Variants of a minibinder against FAM136A

Target, protein FAM136A from Mesangiospermae: MADHIAAMEAQMVSERMRRKLSEVNSAAQAQLSPVQDHINFTLQQAYFKCAYECFDRRRKQEEISNCVEHCSVPVLNAQNHFENEMAKFQERLNRSLMVCQDRFEAAKAQQLGSDAVNVLESCVDQSIQDNMKTLPHLVGRMKQSLAIRDEAK

Starting binder, 88 residues: NEKIEELLEEAKEAQAEVEEAKGSNEALSEVEEKADEVLEEAQDVADEVPEAGAPLGESLAVLRTESQIRFIYMRIKNRIQVPKNLNQ

The site is a long helical surface, covered mostly by helix 3 of the binder. At one end, binder L56 and L60 sit against a largely hydrophobic patch that includes target V13, M17, F104, L120 and V124. Nearby, binder D47 in helix 2 and E66 in helix 3 form salt bridges with target R18. Binder F71 occupies the middle of the site, and the far end of helix 3 reaches target Y47 and F48. Nothing here has been assayed: all structures and effects on binding are computed predictions.

Mutant 1. F71W and R79K both change helix 3. Binder F71 lies against target A28, M86, F89, Q90 and L93, while R79 has no steady partner. With the pair in place, predicted binding falls sharply. No reliable pose emerges, so contacts cannot explain the loss. The larger indole may not fit the space that holds the phenyl ring, though the two changes are not separated.

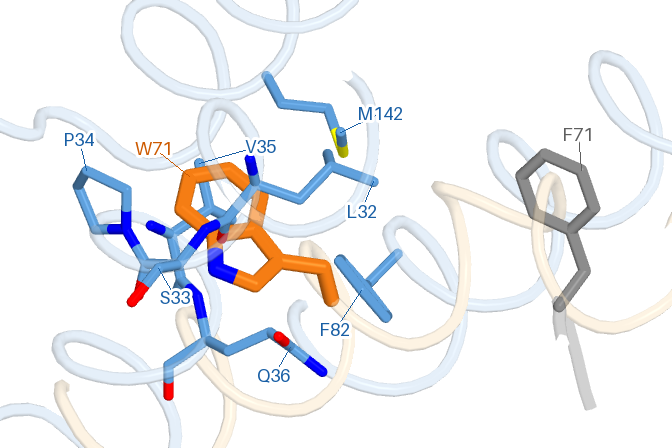
F71W overlaid on the earlier pose near target L32, Q36 and F82, with the old side chain gray, the new one orange and target residues blue. The close-ups each come from a single predicted structure, whose polar contacts are dashed; the text counts only contacts that most of the models share.

Mutant 2. S67N enlarges a helix 3 serine that touches target L21 and hydrogen bonds to N25, and I80L reshapes a side chain resting on target I39. With these changes, the modelled hold of the binder on the target loosens greatly. The binder cannot be placed with confidence. One possibility is that position 67 has little room for an amide.

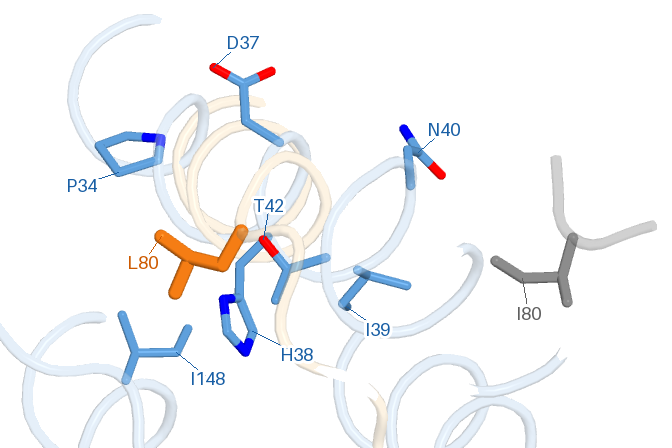
I80L overlaid on the earlier pose near target H38, I39 and N40.

Mutant 3. P50I replaces a helix 2 proline that touches target Q11, and N78D puts a charge on a helix 3 residue lying against target Q36. The predicted call is much reduced binding. The complex is too uncertain to read. Either the loss of proline's backbone restraint or the cost of partly burying a carboxylate could be responsible.

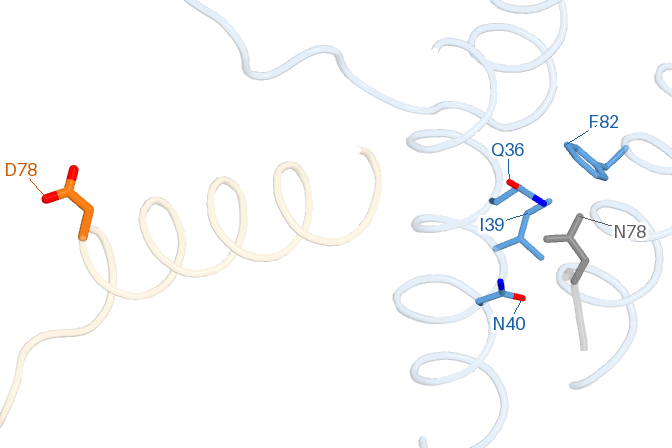
N78D overlaid on the earlier pose beside target Q36, I39, N40 and F82.

Mutant 4. L60F is paired with S67N. Binder L60 nestles among target M17, Q101 and V124, and binder S67 meets target L21 and N25. With both in place, expected binding drops steeply. There is no dependable pose. Two poor mutants now share S67N, which casts suspicion on it without clearing the bulkier F60.

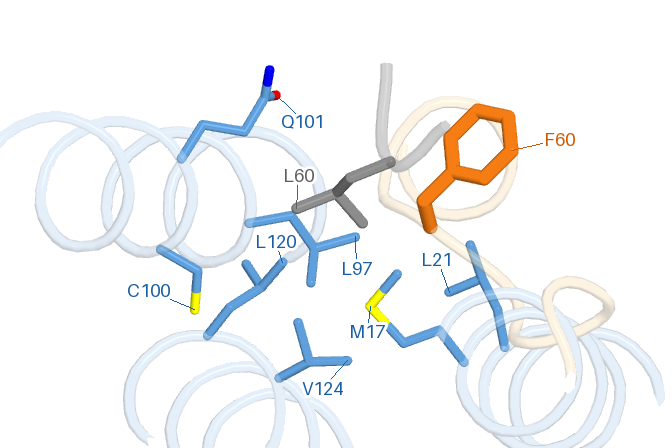
L60F overlaid on the earlier pose among target M17, L97, Q101 and V124.

Mutant 5. L56R and F71T alter two hydrophobic residues of helix 3. L56 contacts target A10, V13, S14, F104, V117 and L120, and F71 fills the patch around target F89. With this pair, the predicted hold loosens severely. No credible placement results, but a charge in one nonpolar patch and a small polar group in the other could each be costly.

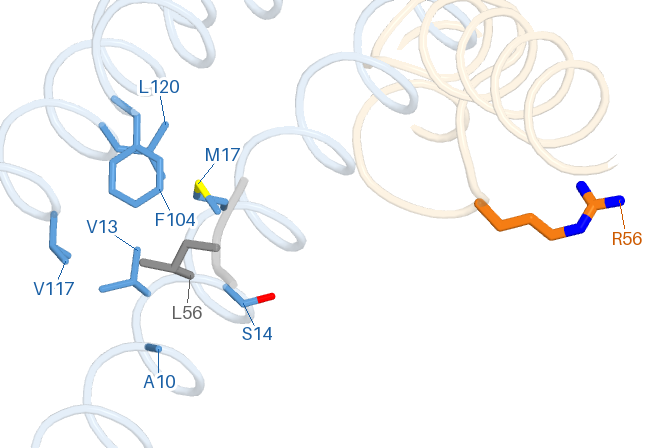
L56R overlaid on the earlier pose among target V13, F104, V117 and L120.

Mutant 6. Q43M changes a helix 2 residue that only grazes target R18, and I80R replaces the isoleucine on target I39. The pair is predicted to reduce binding greatly, leaving the starting design as the running best. The new contacts cannot be determined. Position 80 also changes in mutant 2, so isoleucine may matter there, but neither mutant isolates it.

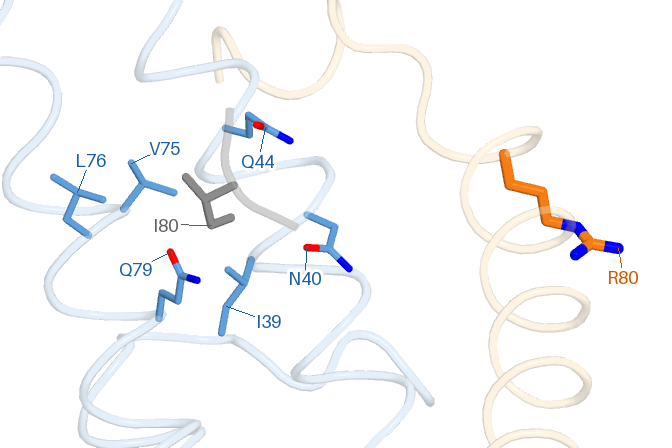
I80R overlaid on the earlier pose near target I39, N40, L76 and Q79.

Mutant 7. P50I returns, this time with S59T in helix 3. The proline touches target Q11, and the serine brushes target S14. With these in place, predicted binding rises substantially, and both are carried forward in the new running best. Binder I50 lies against target S14, E15 and R18, while T59 remains marginal. Binder Q43 gains a backbone hydrogen bond with target R18, and binder R75 and R79 reach target A87 and Q79, respectively. The broader packing of I50 is the likelier cause, although T59 may contribute. By inference, N78D is the main liability in mutant 3.

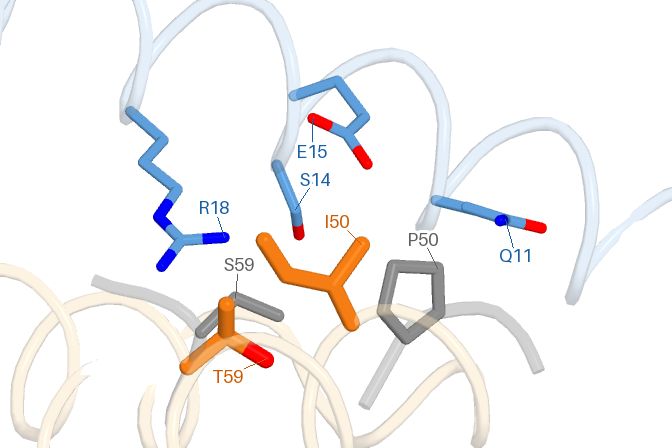
P50I and S59T with target Q11, S14, E15 and R18.

Mutant 8. Q43V alters the residue hydrogen bonded to target R18, and N78S shortens the one on target Q36. With these changes, the computed hold is essentially unchanged, and neither is kept. Binder V43 retains the backbone bond, which suggests that glutamine is dispensable. Binder S78 hydrogen bonds to target Q79 and touches F82, apparently an even trade.

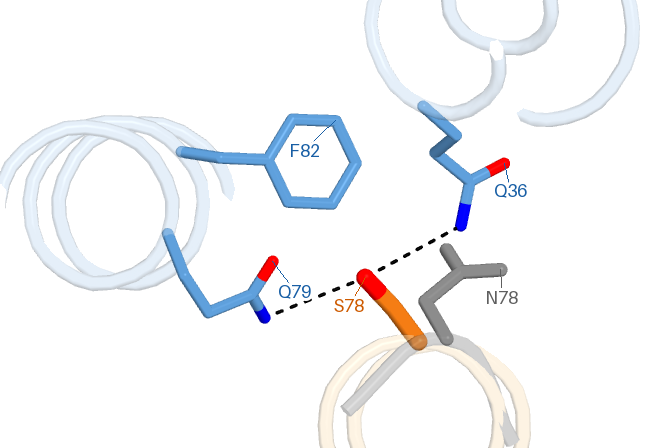
N78S with target Q36, Q79 and F82.

Mutant 9. L56H changes the leucine seated among target A10, V13, F104, V117 and L120, and M74Q changes a helix 3 methionine on target Q29. The predicted call is no real effect on binding, so the running best stands. Binder H56 keeps the same neighbours, and Q74 adds a hydrogen bond to target Q29. A compact, probably neutral imidazole seems able to stand in for leucine.

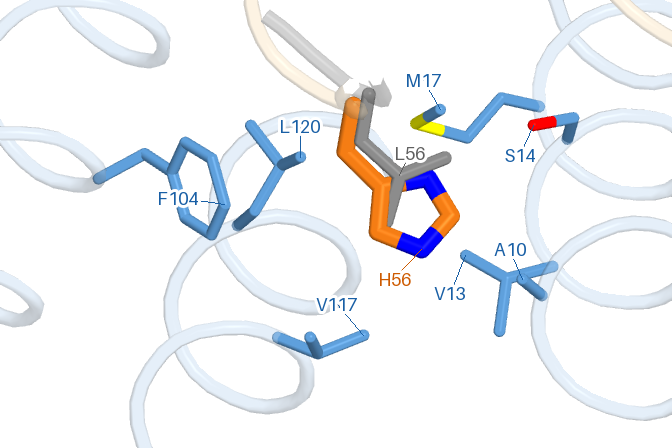
L56H among target A10, V13, F104, V117 and L120.

Mutant 10. I50M and N78M introduce methionines where isoleucine meets target S14, E15 and R18 and asparagine meets target Q36. With both in place, modelled binding stays about level, and neither is retained. Binder M50 covers the same residues, while M78 extends to target F82 and M86. Position 50 appears to accept either sizeable hydrophobic side chain, and the added packing at 78 brings no evident net benefit.

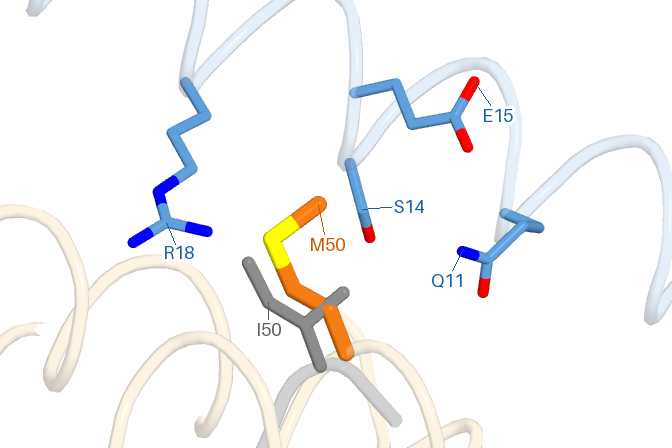
I50M with target Q11, S14, E15 and R18.

Mutant 11. I50A trims the side chain on target S14, E15 and R18. Q68I replaces a helix 3 glutamine that touches target N94 and has a backbone hydrogen bond with Q90. With the two changes, the predicted hold loosens. Binder A50 only skims the target, and the bond between binder Q43 and target R18 disappears. Binder I68 rests on target Q90 and N94 without the hydrogen bond. Lost bulk at 50 would fit the results for proline, isoleucine and methionine, but Q68I may share the cost.

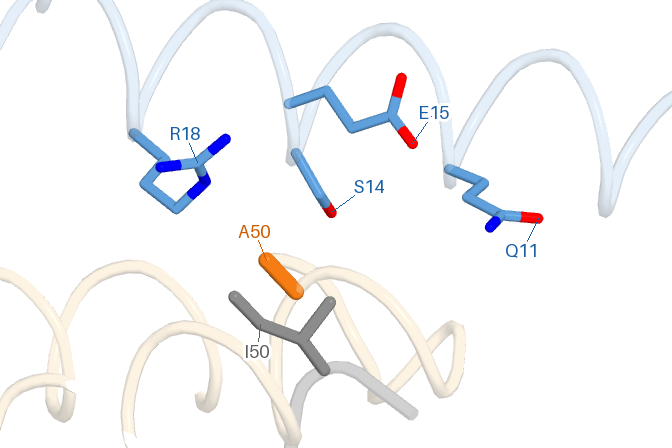
I50A with target Q11, S14, E15 and R18.

Mutant 12. R70T removes a helix 3 arginine that touches target N25 and sits close to the like charge of target R18. P83Y replaces a proline against target Q44 and F48. The pair is predicted to enhance binding, and both changes join the running best. Binder T70 still touches target N25, Y83 hardly reaches target L76, and binder R79 gains a salt bridge with target E83. Relief of charge repulsion is a plausible reason, though removing the proline may also let the end of the helix settle differently.

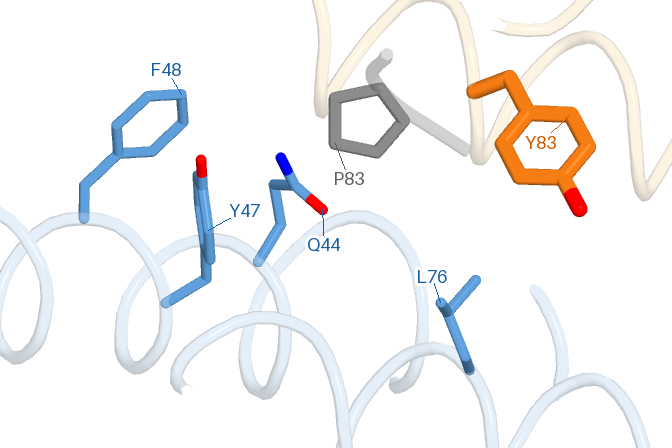
P83Y with target Q44, Y47, F48 and L76.

Mutant 13. A61L and S67Y enlarge two small helix 3 residues. In the running best, A61 lightly touches target Q101, and S67 just reaches target N25, Q90 and L93. With these in place, computed binding falls a long way. No trustworthy pose is available. Every mutant that enlarges S67 fares badly, suggesting a tight space, although each carries a second change.

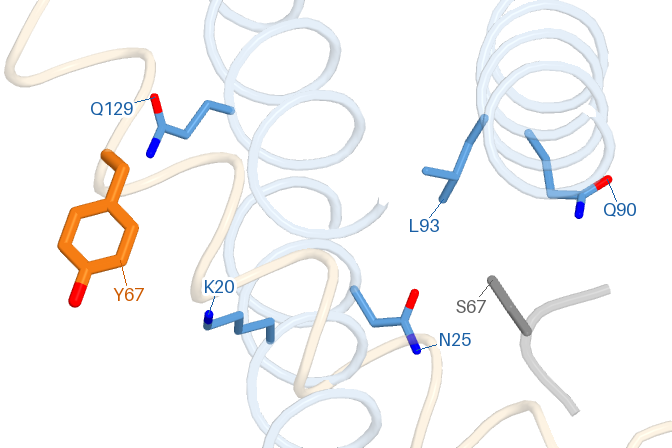
S67Y overlaid on the earlier pose near target N25, Q90 and L93.

Mutant 14. G53F adds a ring to a loop glycine at the fringe of target A7, A10 and Q11. R64Y replaces a helix 3 arginine that hydrogen bonds to target N94 and Q101 and lies along L97 and M98. With this pair, the expected hold loosens markedly. Binder F53 finds no stable partner, and Y64 touches target N94 and M98 but makes neither hydrogen bond. Losing those bonds could explain the result, as could losing glycine's flexibility in the loop.

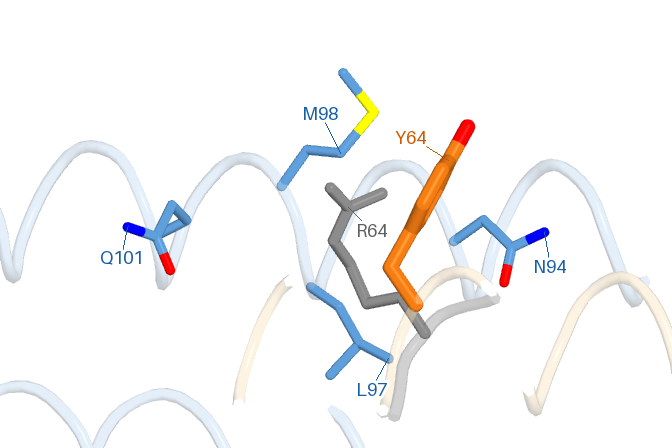
R64Y with target N94, L97, M98 and Q101.

Mutant 15. D47A and E66Q neutralize both binder acids that form salt bridges with target R18. The predicted call is that binding is about the same, and the running best is retained. Binder A47 scarcely contacts target R18, Q66 has no steady partner, and binder Q43 loses its backbone bond. The bridges may return little more than it costs to strip water from their charges.

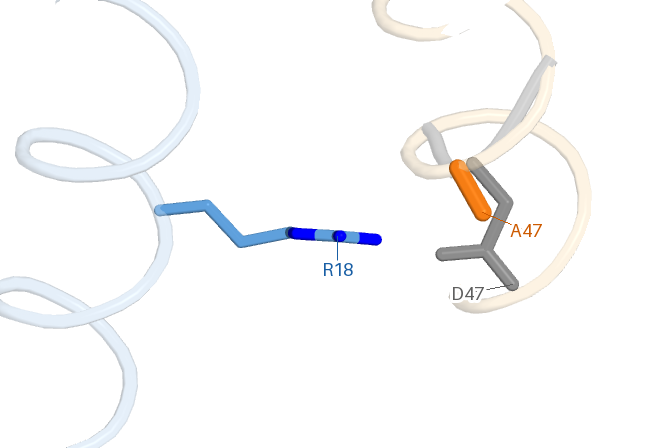
D47A beside target R18.

Mutant 16. D47W and E51L make two helix 2 acids hydrophobic. D47 pairs with target R18, while E51 grazes target Q11. With both in place, predicted binding stays roughly level, and neither is adopted. Binder W47 makes only glancing contact with target E15 and R18, as L51 does with target Q11. Both positions seem too peripheral for extra bulk to help.

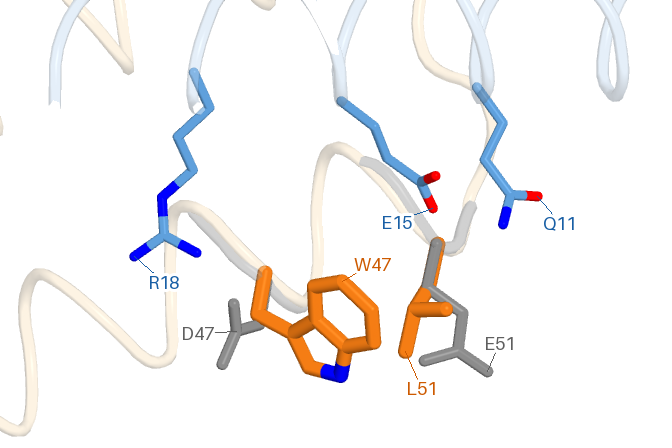
D47W and E51L with target Q11, E15 and R18.

Mutant 17. G57Y enlarges a helix 3 glycine whose backbone hydrogen bonds to target Q101, and M74I changes the residue now touching target Q29 and M86. With these changes, the modelled hold is much as before, and the running best stays. Binder Y57 keeps the bond and lies across target Q101, F104 and E105, while I74 touches only target Q29. Binder L60 loses contact with target V124, so gains and losses may cancel.

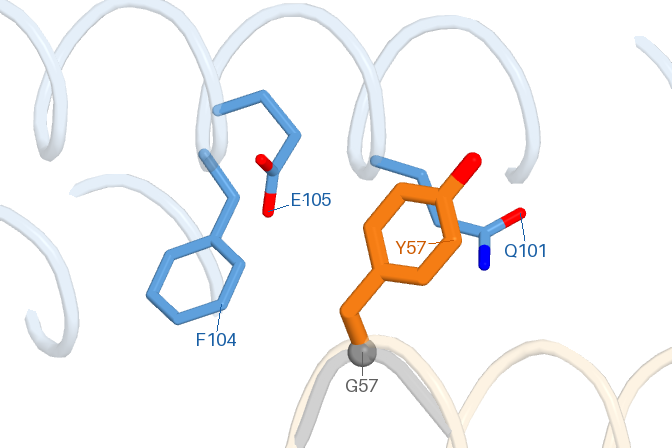
G57Y with target Q101, F104 and E105.

Mutant 18. G53F and G57Y together replace the loop glycine near target A7, A10 and Q11 and the glycine bonded to target Q101. The combination is predicted to reduce binding severely. The binder adopts a different pose, with F53 against target L21, L93, L97, V124 and I128, and Y57 against target Q90 and L93. Since G57Y is tolerated in mutant 17 and G53F also appears in mutant 14, the loop change is the likelier cause. This also leaves the cost of R64Y uncertain.

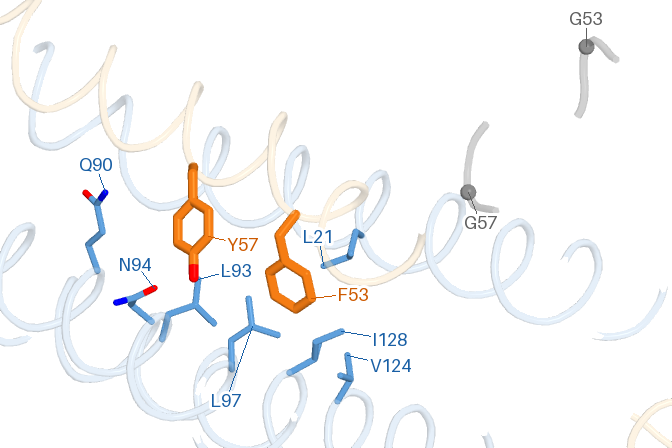
G53F and G57Y, with the old binder overlaid on the new pose, near target L21, Q90, L93, L97 and V124.

The best design overall is mutant 12, which carries P50I, S59T, R70T and P83Y. It has a confidently modelled interface and is predicted to bind far better than the start.

Final binder: NEKIEELLEEAKEAQAEVEEAKGSNEALSEVEEKADEVLEEAQDVADEVIEAGAPLGETLAVLRTESQITFIYMRIKNRIQVYKNLNQ

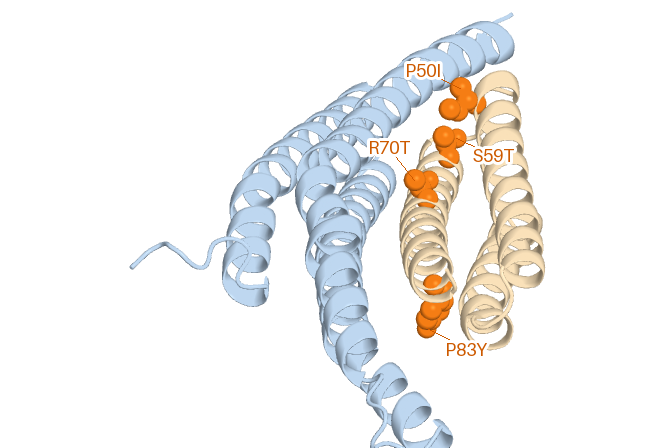
The whole final complex, with the target pale blue, the binder pale orange and the side chains that differ from the start as orange spheres.

The predictions favor a long helix that sets binder L56 and L60 against the patch around target F104 and V124, and binder F71 against target A28, F89 and Q90. Between them, binder R64 hydrogen bonds to target N94 and Q101. From helix 2, a sizeable hydrophobic residue at 50, isoleucine or methionine, covers target S14, E15 and R18. The favored design also has neutral threonine at 70, tyrosine in place of proline at 83, and an arginine at 79 that pairs with target E83. Because the changes come in pairs, each single-position preference is an inference.

The predictions also favor keeping glycine at binder position 53, a small residue at 67 and, less certainly, isoleucine at 80. They argue against a positive charge close to target R18, and against binder changes to arginine at 56, phenylalanine at 60, tryptophan or threonine at 71, and aspartate at 78. There appears to be more freedom at binder positions 43, 47, 51, 57, 66 and 74, along with room for histidine at 56 and serine or methionine at 78, although the mutants carrying those substitutions leave predicted binding no stronger.